# Fitting a helical minibinder to a Parabacteroides HPt domain

The site on this HPt domain-containing protein from Parabacteroides posed a problem of mixed chemistry. Its largely helical surface displayed aromatic, aliphatic and methionine side chains among polar and charged ones. A binder had to cover the greasy parts while accommodating groups that would otherwise interact with water.

A 71-residue minibinder was edited one position at a time, and each candidate was compared with the working design, the best one so far. All complexes were computer models, and all binding outcomes were predicted from them rather than measured.

Target sequence: MTDKYKCQLQEAGVNLDSALNRFMGNEMLYAKFLRNFVQDESFQKLEESLKAKEIHDAFMYAHTMKGIVANLGIQSLWDILTPMAEQLRNEDPENIPDQQEILKRRYNEICNIINENQL

Starting binder sequence: SSESEQLEKELIDDKREELDARRQLMDVRENPGAPGAKKKEKRLENLIKAFRSVISINMALLPIAKAAEAQ

This is the structural model for those sequences.
């Protein structure tokens, strides 16, 4: 991973030090899972589930995304997904629309960085 | 081994959810003429994909965590 790529991820709220330590410095494996994250449909399905008011499905997608971003060190997404998943688990969606708007902006920023650096 | 134990717990829980979704998918496919069967089939297929994604990364990290903890 180039220094530019690392810097862009850090500026977008990725805790690279923690993530790379978890991967024991294997940057190629870490970068592979970042590319897999972009291809993962869970964010799209979360949005669709919320629009359809399918709260159980929305919970499951938020939960799986939270697990993925935790392992990848994507703190900026984890900070939103954690309270969102808990609210969905409790079927209390009052703050979800505001959280979803912020989540979408941060998700798109992360995906754009990864797509621009697919080496 | 706190990190490897956490990964193992998550894998057990997520694999259980995947198997439950696969069981439900089998049930839906046995009754394809039932109302909403195709929509439910698609929903279950999508949920299985989501669980496979998080399982895949946890499975890759588990041996790494165990090796680090053995030092």
């Amino acid at each position: 991973m180039t220094d530019k790529y690392k810097c862009q991820l850090q500026e977008a709220g990725v805790n690279l030090d923690s993530a790379l330590n978890r991967f024991m410095g294997n940057e190629m494996l870490y970068a592979k899972f970042l590319r897999n994250f972009v291809q993962d449909e869970s964010f799209q399905k979360l949005e669709e589930s919320l629009k359809a008011k399918e709260i159980h499905d929305a919970f499951m997608y938020a939960h799986t995304m939270k697990g993925i971003v935790a392992n990848l060190g994507i703190q900026s997404l984890w900070d939103i997904l954690t309270p969102m998943a808990e609210q969905l688990r409790n079927e209390d969606p009052e703050n979800i629309p505001d959280q979803q708007e912020i989540l979408k902006r941060r998700y798109n920023e992360i995906c754009n960085i990864i797509n621009e650096n697919q080496l | 081994s706190s990190e490897s134990e956490q990964l193992e717990k998550e894998l057990i829980d997520d694999k259980r959810e995947e198997l439950d979704a696969r069981r439900q998918l089998m049930d839906v496919r046995e009754n394809p003429g039932a109302p909403g069967a195709k929509k439910k089939e698609k929903r279950l297929e999508n949920l299985i994909k989501a669980f496979r994604s998080v399982i895949s990364i946890n499975m890759a990290l588990l041996p790494i965590a165990k090796a680090a903890e053995a030092q």

At the start, the binder's second helix ran across the site from target Asp57 to target Met24, while its first helix reached target Arg22.

## Polar contacts along the second helix

The first candidate, p.Ser53His, was predicted to bind far worse. Binder Ser53 had formed a hydrogen bond with target Asp40, but with histidine there, the binder could not be placed reliably on the target. A ring may have been too bulky for a spot that suited a small hydroxyl, although no dependable structure was available to show this.

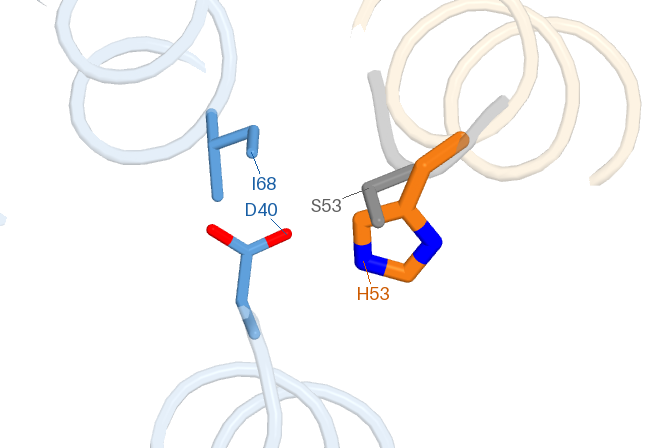
The p.Ser53His edit near target Asp40 and Ile68, with the old side chain in gray, the new one in orange and target residues in blue. Only one of the repeated predictions is pictured each time, with dashes for its possible hydrogen bonds; only those that persist from model to model count as bonds in the text.

With p.Arg43Leu, predicted binding was greatly reduced. Binder Arg43 had made a salt bridge with target Asp57, and the leucine version yielded no trustworthy arrangement of the complex. Leucine is shorter and uncharged, so the loss of charge pairing was a plausible cause.

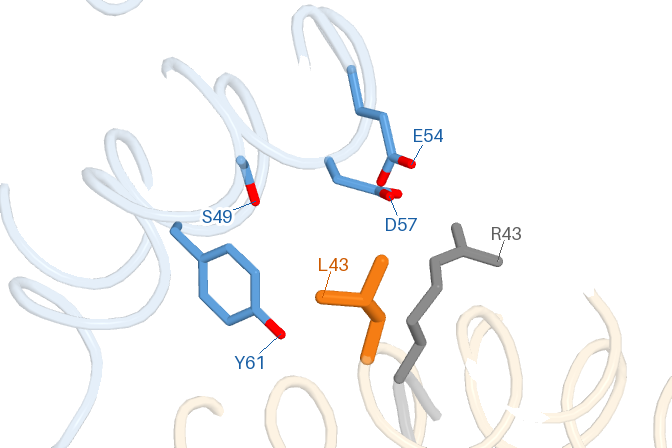
The p.Arg43Leu edit beside target Ser49, Glu54, Asp57 and Tyr61.

## The hydrophobic patches and neighboring target Arg22

The p.Ile64Leu candidate ranked far higher and became the working design. Toward the end of the second helix, binder Leu64 lay against target Phe23 and the loop residue Met24, just as isoleucine had. Binder Glu3 also gained close contact with target Arg22. Leucine branches farther from the backbone and generally suits a helix better, so it may have fitted the same patch with less strain.

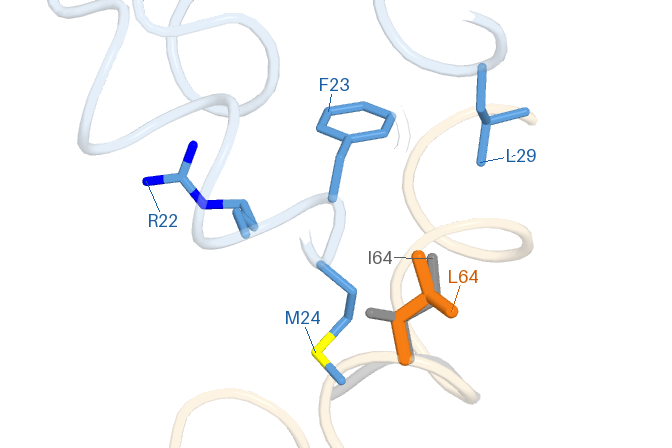
The p.Ile64Leu edit among target Arg22, Phe23, Met24 and Leu29.

Next, p.Phe51Tyr sharply reduced predicted binding. In the middle of the second helix, either ring rested on target Met60 and Thr64. However, binder Leu47 lost contact with target Tyr61, and binder Val54 with target Thr64. Tyrosine's added hydroxyl is costly to bury without a partner and may have disturbed the local fit.

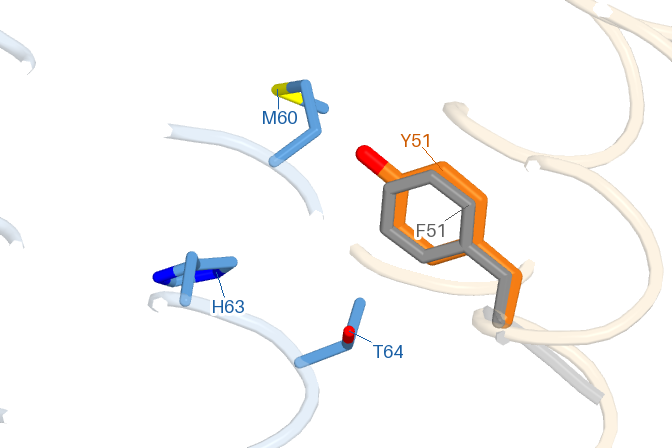
The p.Phe51Tyr edit facing target Met60, His63 and Thr64.

On the first helix, p.Glu3Leu ranked far lower. Both glutamate and leucine lay against target Arg22, while binder Val54 lost its contact with target Thr64. Only glutamate could offer the arginine an opposite charge, which may have mattered even though the starting salt bridge was not evident in the working design at this stage.

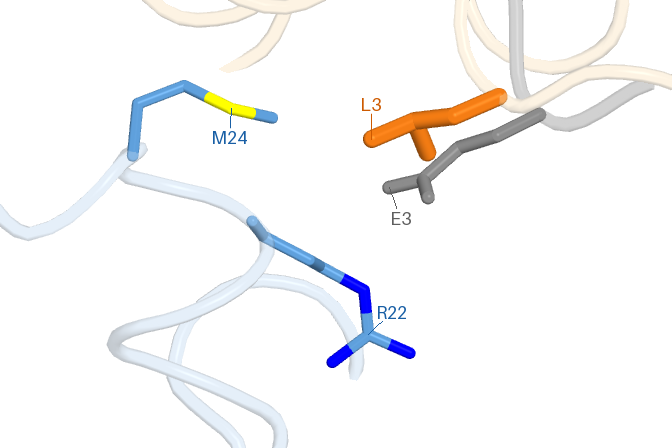
The p.Glu3Leu edit near target Arg22 and Met24.

Predicted binding improved with p.Ile57Leu, which joined p.Ile64Leu in the working design. On the second helix, binder Ile57 had been touching target Phe33, Asn71 and Leu72. Leucine kept those neighbors and also reached target Ile68. Since the two side chains have the same size and similar chemistry, the gain probably came from a shape that better filled this mostly nonpolar patch.

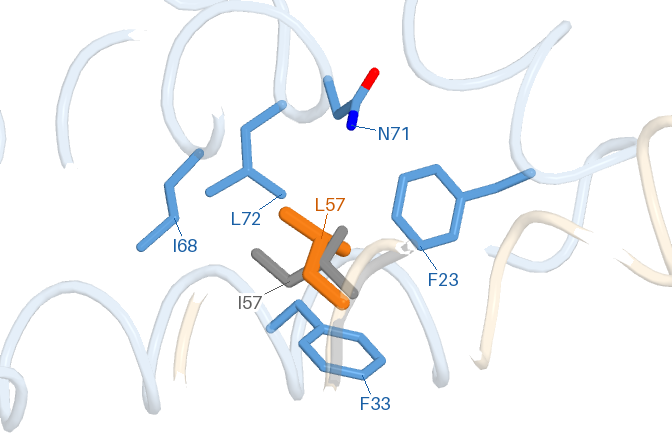
The p.Ile57Leu edit among target Phe23, Phe33, Ile68, Asn71 and Leu72.

## The first helix and the center of the site

The p.Glu8Gln edit left predicted binding essentially unchanged and was not kept. Neither residue at this first-helix position had a lasting contact with the target, so removing the charge appeared to cost the interface little.

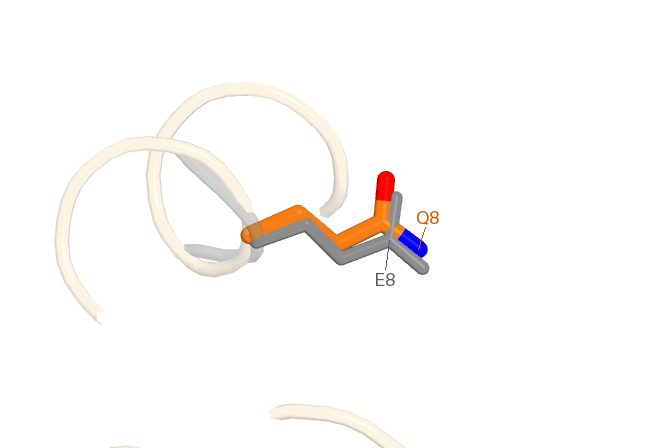
The p.Glu8Gln edit, with no target residue near enough to draw.

When p.Phe51Tyr was tried on the working design that now carried Leu57, it was predicted to bind worse. Tyrosine again retained phenylalanine's contacts with target Met60 and Thr64, this time with no losses elsewhere. The contacts therefore did not explain the decline, but a penalty for burying the hydroxyl would fit both tyrosine candidates.

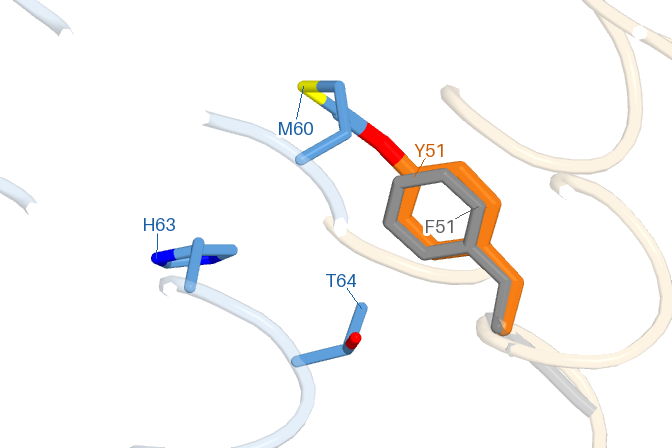
The p.Phe51Tyr edit beside target Met60, His63 and Thr64.

The p.Glu30Asp candidate ranked about level with the working design, which stayed as it was. This edit shortened an acidic side chain on the first helix, and neither version engaged the target consistently.

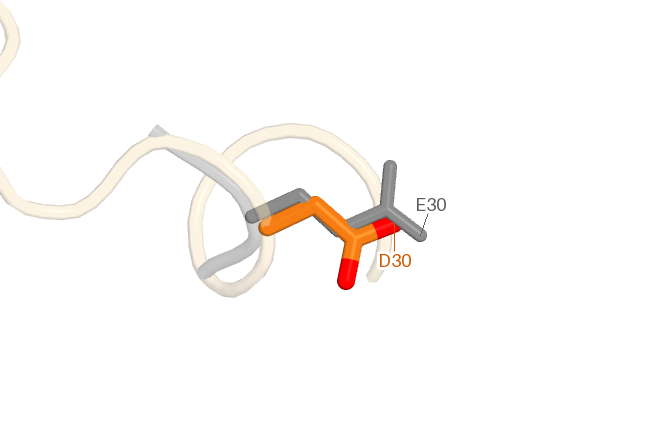
The p.Glu30Asp edit, with no target residue within drawing range.

## The rim near target Met24, Arg22 and Lys45

With p.Ala67Glu, predicted binding was about the same, and alanine was retained. Near the end of the second helix, both residues touched target Met24, and binder Ala68 gained contact with it too. This peripheral position may have let the new charge stay in water, and the extra contact brought no evident benefit.

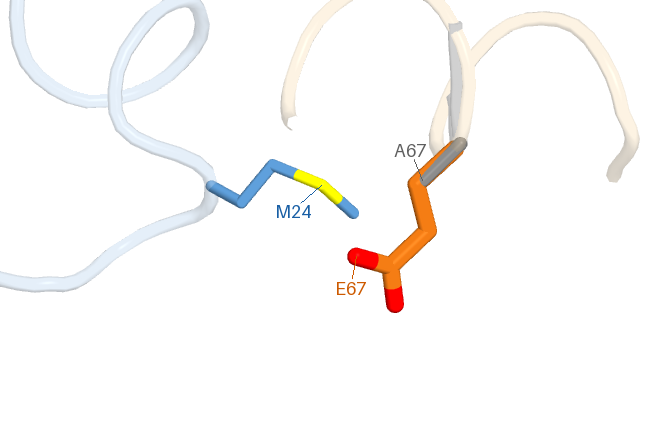
The p.Ala67Glu edit next to target Met24.

Repeating p.Glu3Leu, now alongside Leu57, greatly reduced predicted binding. Here binder Glu3 had both rested against target Arg22 and formed a salt bridge with it. Leucine preserved only the packing, and a new contact between binder Ala68 and target Met24 did not compensate. Both attempts suggested that this position needed the carboxylate.

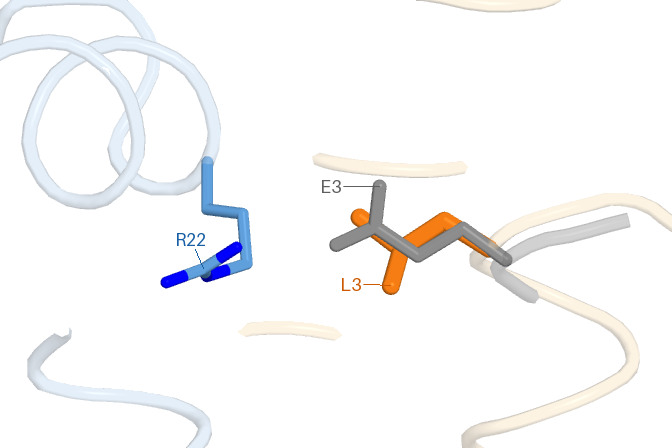
The p.Glu3Leu edit beside target Arg22.

The p.Asn46Ser edit made no appreciable difference to predicted binding and was set aside. On the second helix, serine touched target Lys45 as asparagine had, so a smaller polar side chain apparently served equally well.

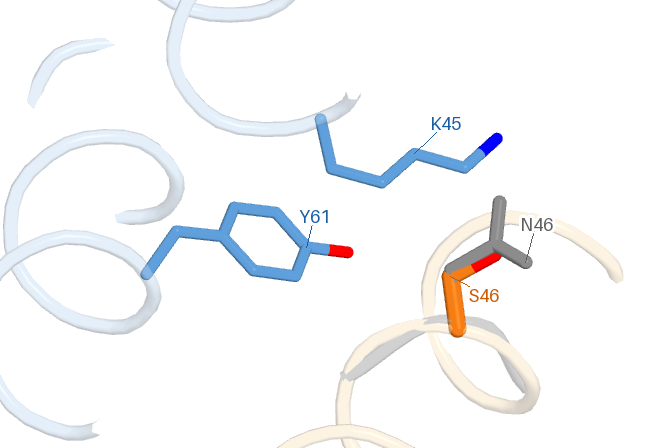
The p.Asn46Ser edit near target Lys45 and Tyr61.

## The nonpolar face of the second helix

The p.Phe51Ser candidate was predicted to bind much worse. Phenylalanine had covered target Met60 and Thr64, whereas serine made no persistent contact. Binder Leu47 and Ala50 also came away from target Tyr61, and binder Glu3 lost its packing against target Arg22.

Other contacts appeared: binder Arg43 formed a hydrogen bond with target His56 and lay against target Asp57, while binder Ala68 met target Met24. These apparently could not replace the central ring. Together with the tyrosine results, this pointed to a need for nonpolar bulk at binder position 51.

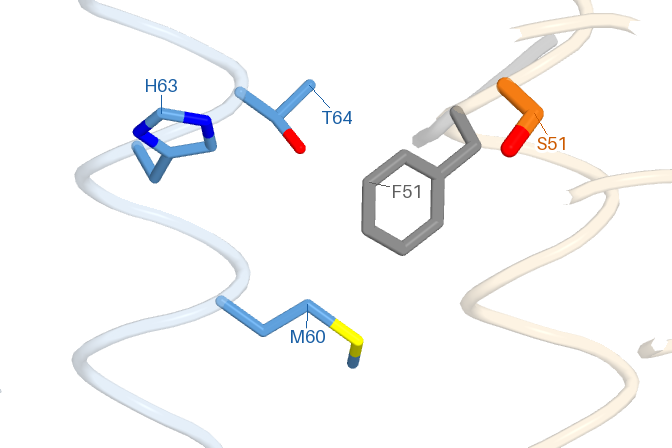
The p.Phe51Ser edit opposite target Met60, His63 and Thr64.

Predicted binding was also greatly reduced by p.Leu64Pro. Binder Leu64 had covered target Phe23 and Met24, but proline held no stable contact with the target. Proline also lacks the backbone hydrogen needed for helical hydrogen bonding, so it may have distorted the helix as well as uncovering the patch.

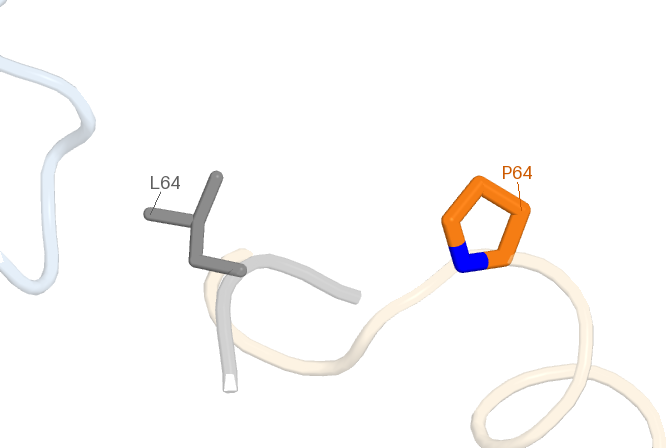
The p.Leu64Pro edit, with the old binder overlaid on the new pose and no target residue close enough to draw.

## The polar margins of the second helix

The p.Arg43His candidate ranked lower. In the working design, binder Arg43 formed salt bridges with target Glu54 and Asp57, whereas histidine only grazed target Asp57 and Tyr61. Binder Glu17 gained contact with target Met60, which did not offset the loss. Histidine is shorter and mostly neutral, so this result, like that for leucine, suggested a need for reach and positive charge.

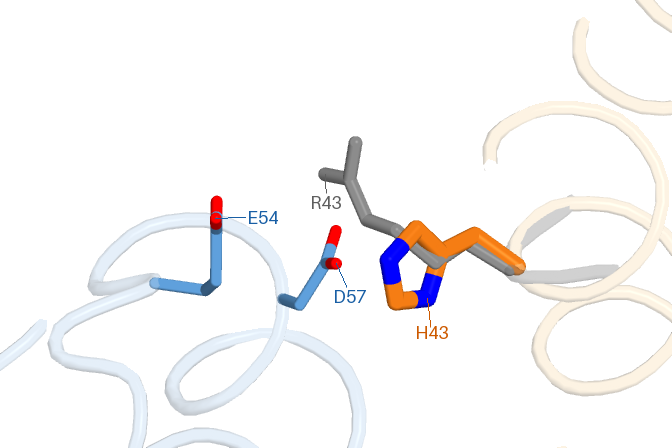
The p.Arg43His edit near target Glu54 and Asp57.

After p.Asn46Gly, predicted binding was effectively unchanged, and asparagine stayed. Glycine gave up the contact with target Lys45 and merely brushed target Tyr61. As serine had also been tolerated, the side chain at binder position 46 seemed to contribute little.

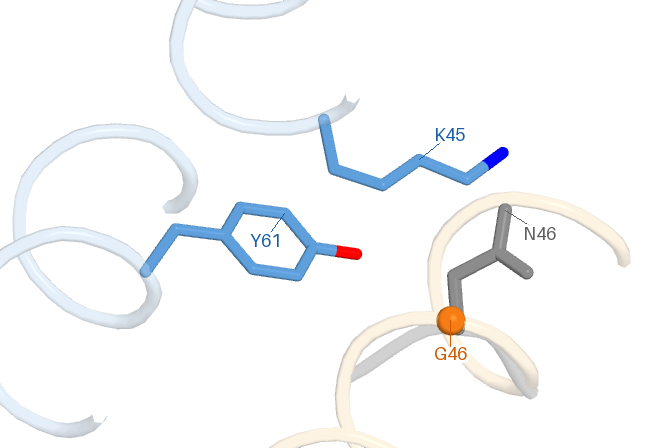
The p.Asn46Gly edit beside target Lys45 and Tyr61.

The p.Ser56Phe edit reduced predicted binding. Binder Ser56 had scarcely reached target Phe33, while the new ring settled against it. That added contact did not explain the outcome, though crowding or partial exposure of the ring to water may have outweighed it.

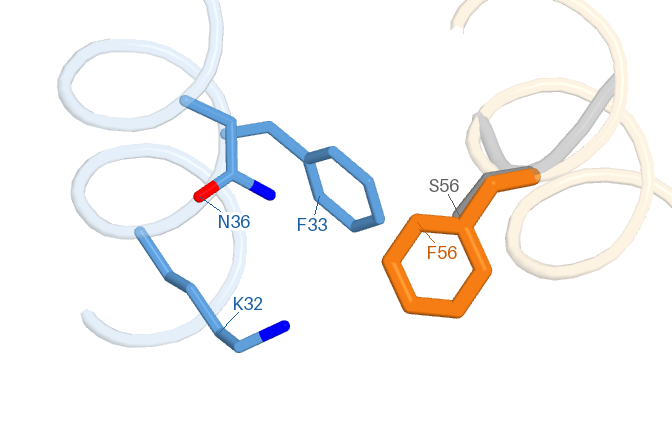
The p.Ser56Phe edit alongside target Lys32, Phe33 and Asn36.

## The interface as a whole

The best design overall carried p.Ile57Leu + p.Ile64Leu. It ranked far higher than the starting binder, and its interface was modeled with confidence.

Final binder sequence: SSESEQLEKELIDDKREELDARRQLMDVRENPGAPGAKKKEKRLENLIKAFRSVISLNMALLPLAKAAEAQ

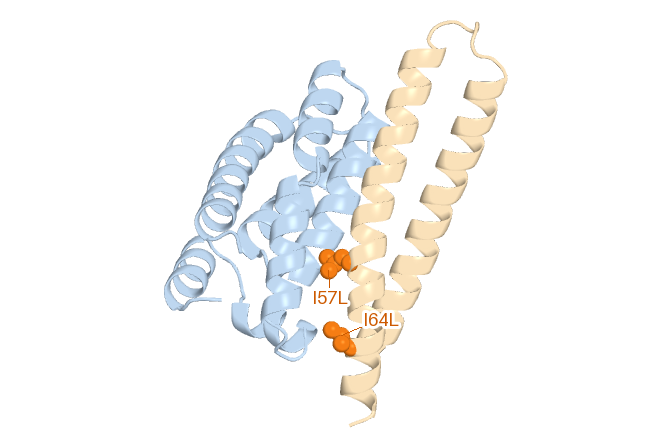
The final complex, with the target in pale blue, the binder in pale orange and the side chains changed by p.Ile57Leu + p.Ile64Leu as orange spheres.

The predictions favored a helix with a closely fitted nonpolar face. Binder Phe51 covered target Met60 and Thr64, binder Leu57 met target Phe33, Ile68, Asn71 and Leu72, and binder Leu64 lay on target Phe23 and Met24. Leucine was preferred to isoleucine at both 57 and 64. Binder Leu47, Ala50, Val54, Ala60 and Leu61 completed this face, though they were never edited.

Around that face, the predictions favored matched polar partners: an acidic binder Glu3 for target Arg22, a long, basic binder Arg43 for target Glu54 and Asp57, and the small hydroxyl of binder Ser53 for target Asp40. Binder positions 8, 30, 46 and 67 tolerated the edits tried without gaining from them. By these predictions, the binder changes to avoid were removing the charge at 3 or 43, placing bulky rings at 53 or 56, adding a hydroxyl to Phe51 or removing its ring, and putting proline into the helix at 64.